Recognising an acidic helical surface on an Lrp family regulator

A surface rich in carboxylates is awkward to bind, because each charge taken out of water needs a new polar partner. The site considered here, on a DNA-binding Lrp family transcriptional regulator from Pseudomonadota, combines an acidic helical face with an arginine, some nonpolar surface and exposed backbone. The binder is an antibody Fv. All structures are predicted, and every statement about binding rests on a computed assessment of their interfaces, not on measurement.

The target sequence is: MQAIFVQFKCRPGRAYAVADALVEGVEEISEVYSTSGQYDLLAKFYLAPDRDIGHFVTERLQTLDGVSDTFTTVAFKAFGRG

The starting design is: VH: QVQLVQSGAEVKKPGASVKVSCKASGYNFTMRIMHWVRQAPGQGLEWIGKIYPKFGDSHFNQKFEDRATLTVDRSTSTVYMELSSLRSEDTAVYYCAKDPLSSLEYWGQGTTVTVSS VL: DIQMTQSPSSLSASVGDRVTITCRTSGNVDVDIAWYQQKPGKAPKLLIYNVDNLGDAVPSRFSGSGSGTDYTLTISSLQPEDFATYYCQHYYGITYTFGGGTKVEIK

Backbone model:
Amino acid sequence: MQAIFVQFKCRPGRAYAVADALVEGVEEISEVYSTSGQYDLLAKFYLAPDRDIGHFVTERLQTLDGVSDTFTTVAFKAFGRG
Amino acid sequence: QVQLVQSGAEVKKPGASVKVSCKASGYNFTMRIMHWVRQAPGQGLEWIGKIYPKFGDSHFNQKFEDRATLTVDRSTSTVYMELSSLRSEDTAVYYCAKDPLSSLEYWGQGTTVTVSS
Amino acid sequence: DIQMTQSPSSLSASVGDRVTITCRTSGNVDVDIAWYQQKPGKAPKLLIYNVDNLGDAVPSRFSGSGSGTDYTLTISSLQPEDFATYYCQHYYGITYTFGGGTKVEIK
């Protein structure tokens, strides 16, 4: 499995509804947090090694009602698990 | 088919606690948020809180935050709602319900909790 | 917190009447509004989700509309099975909130 981290910018008032939709609609999700700063949510996903990350983000995540933007970070190697 | 089956009616005295179960079947239990809603006799619906079975985290209506506890047993696909320090005003039918699409489409049959001295 | 005011609290109507029930929020929020029907001794049944989408197997005489602070449920031609209590519900922040209910009775 490969890990990706996606930050979400949501329309005002929509962040928690988007978090719920992620938990209920996206089985690959491992963690989700509300965050301060430029983005409203941070989520971690585990994907199959051969999975098209771009398709996953655009078709499964960016289509969620209330999402205005995303920023994807692909993780290569973990240093500690806690 | 989706089913939510709740435990039977409870009679409690003021100051006691009650624990109501909701056993789920017919879907991937960890992929759906579970909600608890109550209805006092002749009154409207009141949201108590929700739990994320995948994570075990809960969020509550502020009114219940210090008296309500939600837990899950993933091995039996069961959610539990516990309400402590019961008062006569807690007499109600308690429902579990789950939401696809940010609404509550599937409901348990309800559990009547009666608080009387 | 965002308050919900549902009106009327009750109404009397005849079969075939057009019935409109309103739900008003205390703040202008982008909300998911749902509507439920409840008959005595039964759990609520979802009618409308996300303001205007019909729930599964819900008759087309039910419709939802609204934006901002004002939302409505409309029954275009009331049928005998529609005499029930109706609730609006919104989802804002982490909290689900129900309106006070509208009892629809036979005239």

Numbering is sequential along each chain; binder residues carry VH or VL, and unlabelled residues belong to the target. Initially, VH K50 and VH Y52 engage D20, while VH R32 and VH I33 meet E24, with VH D99 nearby. VH K54 and VH F55 reach the adjoining loop and strand. VL D30 and VL D32 pair with R14, and the third VL loop covers G13, Y16, A17 and D20. Each variant is made from and compared with the best design so far, called the working design.

A first variant, VH K54->R/F55->Y, seems to hurt predicted binding severely. In the working design, the lysine donates hydrogen bonds to the backbone of E27 and I29, and the phenylalanine rests against V23 and S30. A broader guanidinium or an added hydroxyl may fit poorly there, but the variant yields no reliable complex from which to judge.

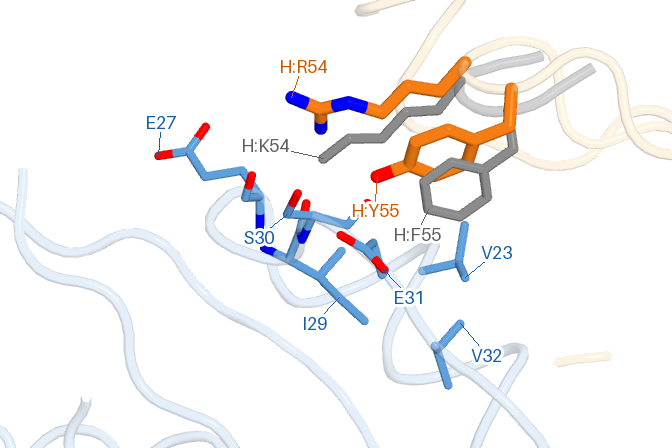
VH K54->R/F55->Y near V23, E27, I29 and S30, with old side chains gray, new ones orange and target residues blue. Dashes in these pictures mark polar contacts in a single prediction; some don't hold up in repeat predictions, and the text doesn't count them.

The binder carrying VH D99->K/VL V31->E roughly matches the working design in predicted binding and is not retained. The lysine removes a like-charge approach to E24 but only grazes that residue, and the glutamate gives up the valine's marginal contact with R14. VH F55 gains packing against target E31. Reversing the charge therefore brings no net benefit in this pairing.

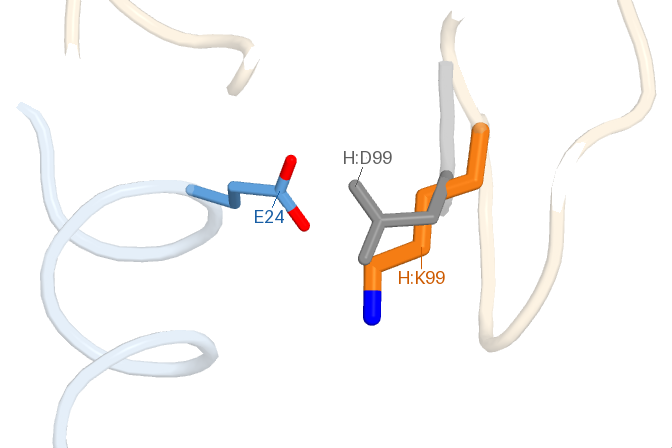
VH D99->K beside target E24.

The VH M31->F/VL D32->R substitutions greatly reduce predicted affinity. The methionine ordinarily lies against E27 and the aspartate forms a salt bridge with R14, whereas the variant cannot be placed with confidence. Setting one arginine opposite another is a plausible cause, although the rigid phenyl ring may contribute.

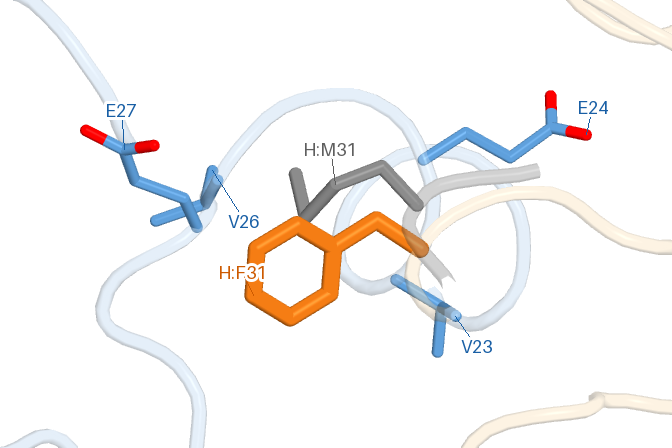
VH M31->F near target V23, E24, V26 and E27.

In the presence of VL Y92->F, modelled binding appears sharply diminished. The tyrosine packs against G13, and without its hydroxyl no dependable binding geometry emerges. Since the ring is preserved, that contact does not explain the loss.

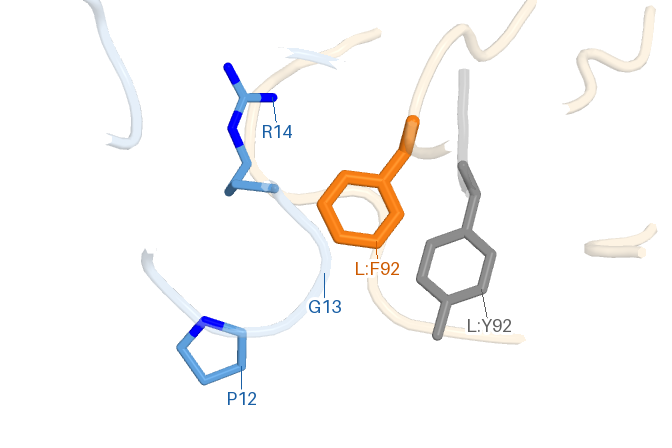
VL Y92->F beside target P12, G13 and R14.

VH M31->R/VH R32->K/VL Y92->F can be regarded as neutral for predicted binding, and the working design stands. VH R31 exchanges packing on E27 for a hydrogen bond to the G25 backbone, while VH K32 lacks its predecessor's bond to the E24 backbone, so gain and loss may cancel. VL F92 here sits against G13, suggesting that its effect depends on the accompanying residues.

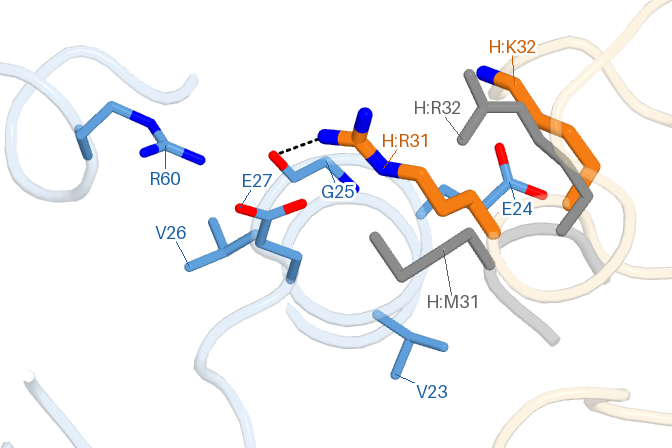
VH M31->R/R32->K near target E24, G25 and E27.

VL Y92->R seems to hurt predicted binding badly. The ring that covers G13 gives way to a flexible cation, and the complex becomes uncertain. Arginine may be a poor cover for glycine backbone, particularly with R11 and R14 close by.

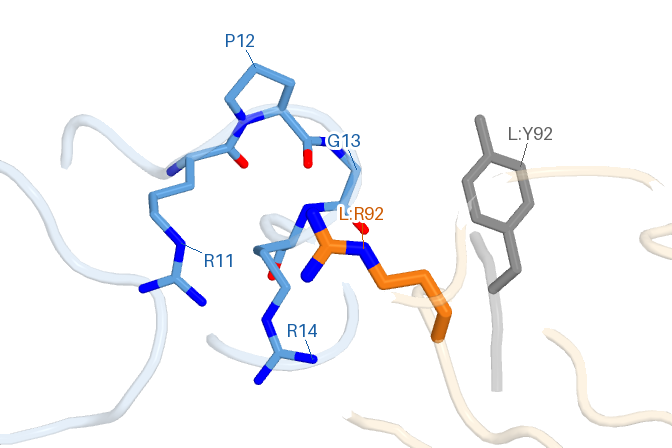
VL Y92->R beside target R11, P12, G13 and R14.

The binder carrying VH I33->V/P100->Q is predicted to fall far short of the working design. The isoleucine packs against D20 and E24 and bonds to E24 through its backbone, while the proline only brushes E24. The variant has no convincing placement. Either shortening the isoleucine or releasing the proline's constraint on its loop could be responsible.

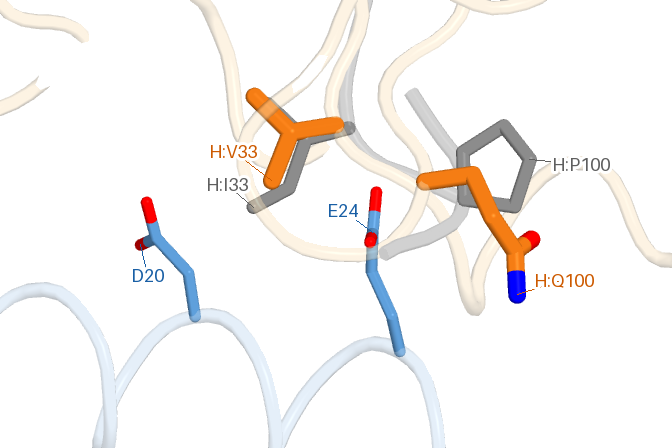
VH I33->V/P100->Q with target D20 and E24.

The VH R32->K/VH D99->N/VL Y92->F substitutions greatly enhance predicted affinity, and all three enter the working design. VH K32 keeps the hydrogen bond to the E24 backbone and adds packing against that residue. VH N99 makes little contact with E24 but no longer confronts it with a negative charge, and VL F92 still covers G13. A better environment for E24 is the likely explanation, yet the credit belongs to the combination: VH K32 and a different replacement of VH D99 have each appeared in neutral variants.

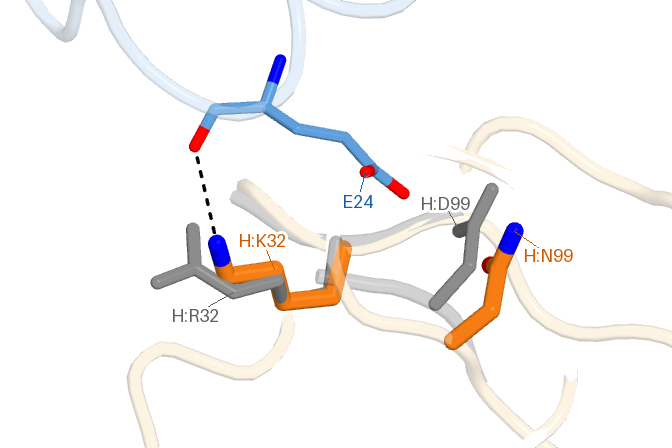
VH R32->K/D99->N around target E24.

With VH P100->L present, computed binding appears enhanced, and the leucine is kept. Neither residue makes a persistent target contact, so the effect is probably indirect, through the conformation of the loop. The neighbouring VH N99 now hydrogen-bonds to and packs against E24, and VL Y91 gains packing on Y16. These gains apparently outweigh the loss of VH M31 packing on G25, the VH K32 bond to the E24 backbone and the VL D30 salt bridge with R14.

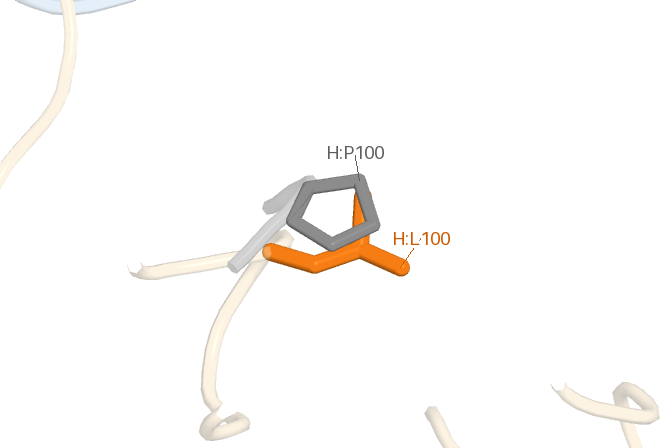
VH P100->L, with no target residue near enough to be drawn.

VH I33->G/VL F92->L amounts to a large downgrade in predicted binding. Glycine retains only a trace of the isoleucine's contact with E24 and none with D20, the leucine fails to hold G13, and the antibody docks differently. Both substitutions remove packing surface, and their contributions cannot be separated.

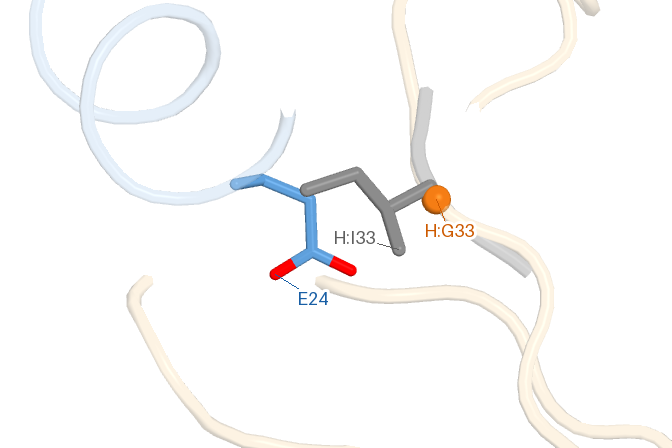
VH I33->G beside target E24.

VL V51->A seems to hurt predicted binding considerably. Neither valine nor alanine steadily touches the target, but VL Y91 loses its packing on Y16 and A17 and its hydrogen bond to D20. The valine may support the surrounding VL loops, although these lost contacts need not account for the size of the decline.

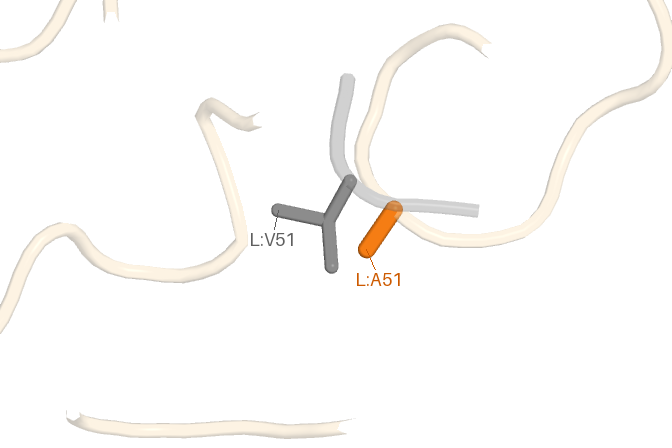
VL V51->A, with no target residue within drawing distance.

The binder carrying VH M31->R/VL I33->L/VL V51->A underperforms the working design by a wide margin in modelled binding. VH R31 replaces packing on E27 with a salt bridge and also bonds to the E24 backbone, which looks chemically suitable. The two VL positions remain out of steady contact, and VL Y91 loses the same interactions as before. VL V51->A, already damaging alone, is the likeliest cause.

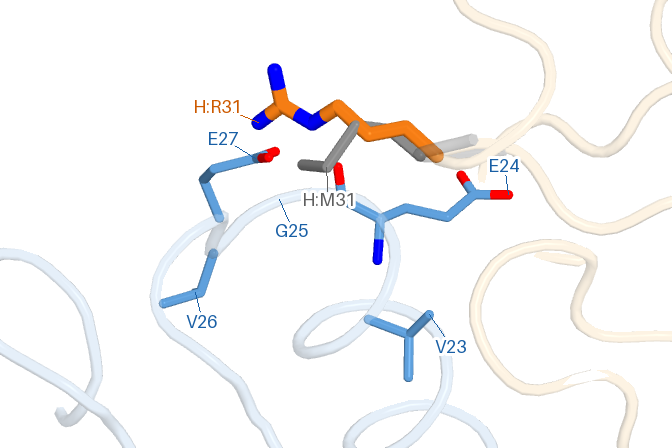
VH M31->R near target E24, G25 and E27.

The VL D32->W substitution strongly reduces predicted affinity. A small carboxylate paired with R14 becomes a bulky, uncharged indole, and no trustworthy complex results. Made alone, this change suggests that the position needs the charge of aspartate, its small size, or both.

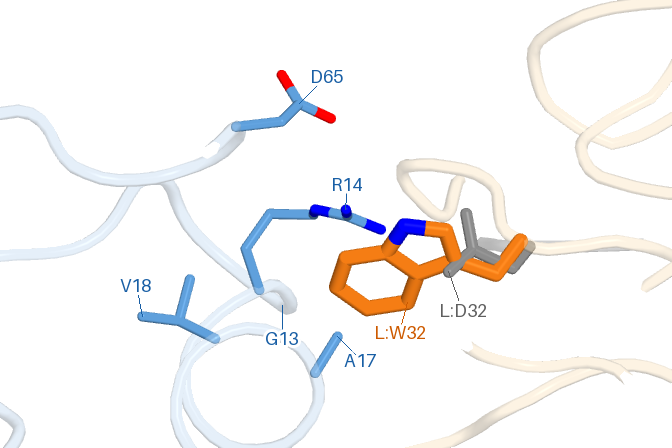
VL D32->W among target G13, R14, A17 and D65.

In the presence of VH L101->E/S102->G, predicted binding appears enhanced, and both substitutions are carried forward. The old residues only skim E24 and A17, respectively, and the new ones make no lasting contact. VH M31 regains packing on G25 and VL D30 its salt bridge with R14, perhaps because the altered loop lets the antibody settle differently. VL Y91 loses its contacts with Y16, A17 and D20 here too, so their loss alone cannot explain the result for VL V51->A.

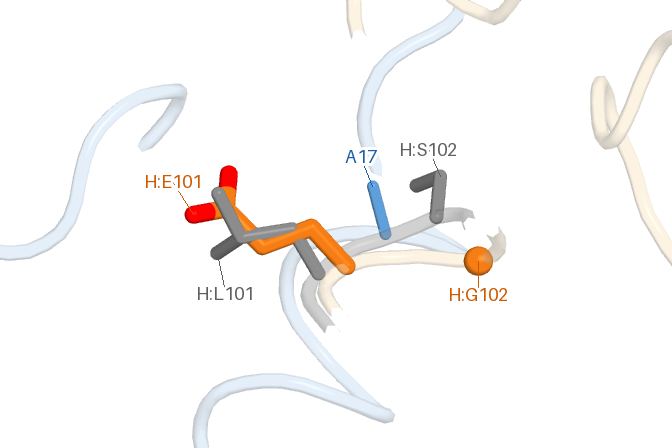
VH L101->E/S102->G near target A17.

VH K50->Y/VL D30->E is best read as a major downgrade in expected binding. The original residues form salt bridges with D20 and R14, respectively, and the variant finds no well-defined position. Tyrosine cannot supply the lysine's charge, which seems the more drastic change, but the longer reach of glutamate may also matter.

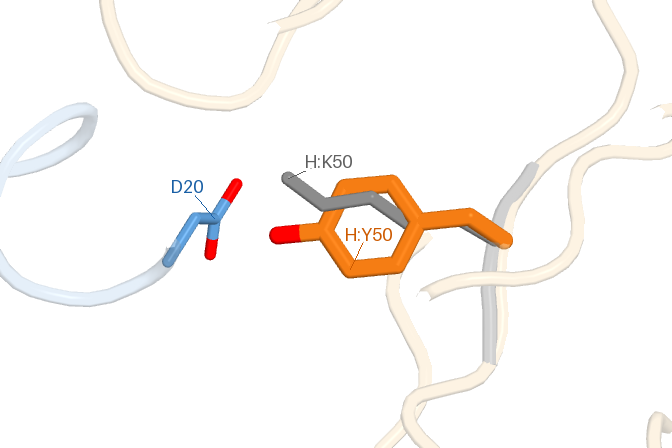
VH K50->Y beside target D20.

VH K32->R/VH Y52->H/VL D32->W seems to hurt computed binding severely. The substitutions alter the lysine on E24, the tyrosine that bonds to D20 and lies over D20 and V23, and the aspartate paired with R14. No new contacts can be assigned reliably. The tryptophan, harmful by itself earlier, could suffice, so little can be inferred about the other two.

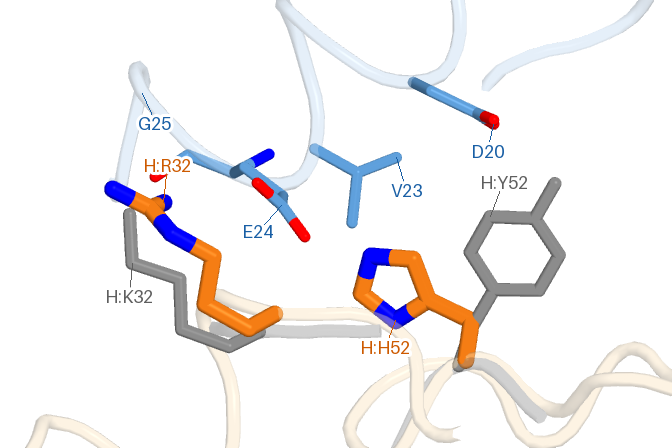
VH K32->R/Y52->H near target D20, V23 and E24.

The binder carrying VH K54->M/VL V31->E/VL G93->Y is predicted to bind far less well than the working design. Methionine cannot donate the lysine's hydrogen bonds to the E27 and I29 backbone. The valine and glycine make only glancing contact with R14 and Y16, though a tyrosine in place of glycine could strain its loop. With the bound geometry unresolved, these explanations remain open.

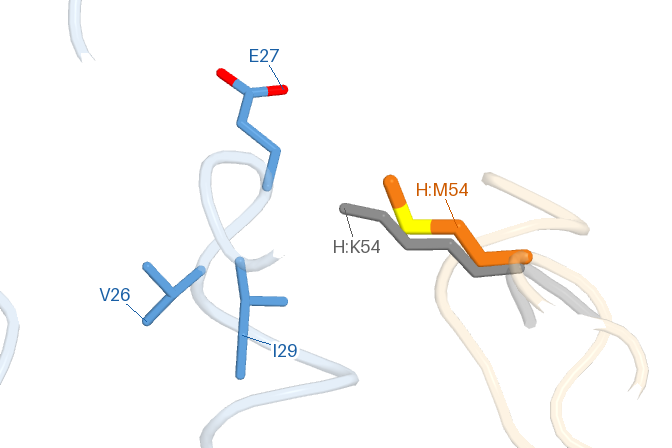
VH K54->M near target V26, E27 and I29.

The best design overall carries VH R32->K/D99->N/P100->L/L101->E/S102->G and VL Y92->F. Its interface is modelled with confidence, and its predicted binding is far better than that of the starting design.

Its sequence is: VH: QVQLVQSGAEVKKPGASVKVSCKASGYNFTMKIMHWVRQAPGQGLEWIGKIYPKFGDSHFNQKFEDRATLTVDRSTSTVYMELSSLRSEDTAVYYCAKNLEGSLEYWGQGTTVTVSS VL: DIQMTQSPSSLSASVGDRVTITCRTSGNVDVDIAWYQQKPGKAPKLLIYNVDNLGDAVPSRFSGSGSGTDYTLTISSLQPEDFATYYCQHYFGITYTFGGGTKVEIK

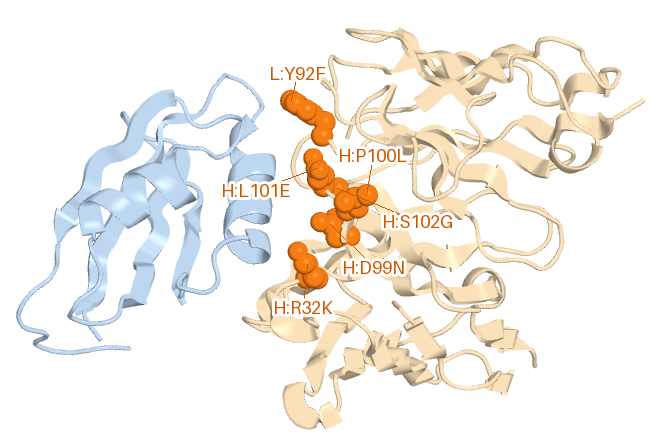
The whole final complex, with the target pale blue, the binder pale orange and side chains that differ from the start as orange spheres.

The predictions favor a binder that answers each charge locally. D20 takes a cation at VH K50 and a hydrogen-bonding aromatic at VH Y52. E24 takes a lysine at VH K32, a branched aliphatic residue at VH I33 and a neutral amide at VH N99, while R14 takes short acidic side chains at VL D30 and VL D32. VH K54 supplies a donor for exposed loop backbone, and VH M31, VH F55, VL F92 and VL I94 provide nonpolar packing. Away from direct contact, the predictions favor valine at VL 51 and leucine, glutamate and glycine at VH 100 to 102. They disfavor tryptophan at VL 32, arginine at VL 92 and alanine at VL 51. Less certainly, because the evidence comes from combined substitutions, they also disfavor an acid at VH 99, a smaller side chain at VH 33 and replacement of VH K50 or VH K54.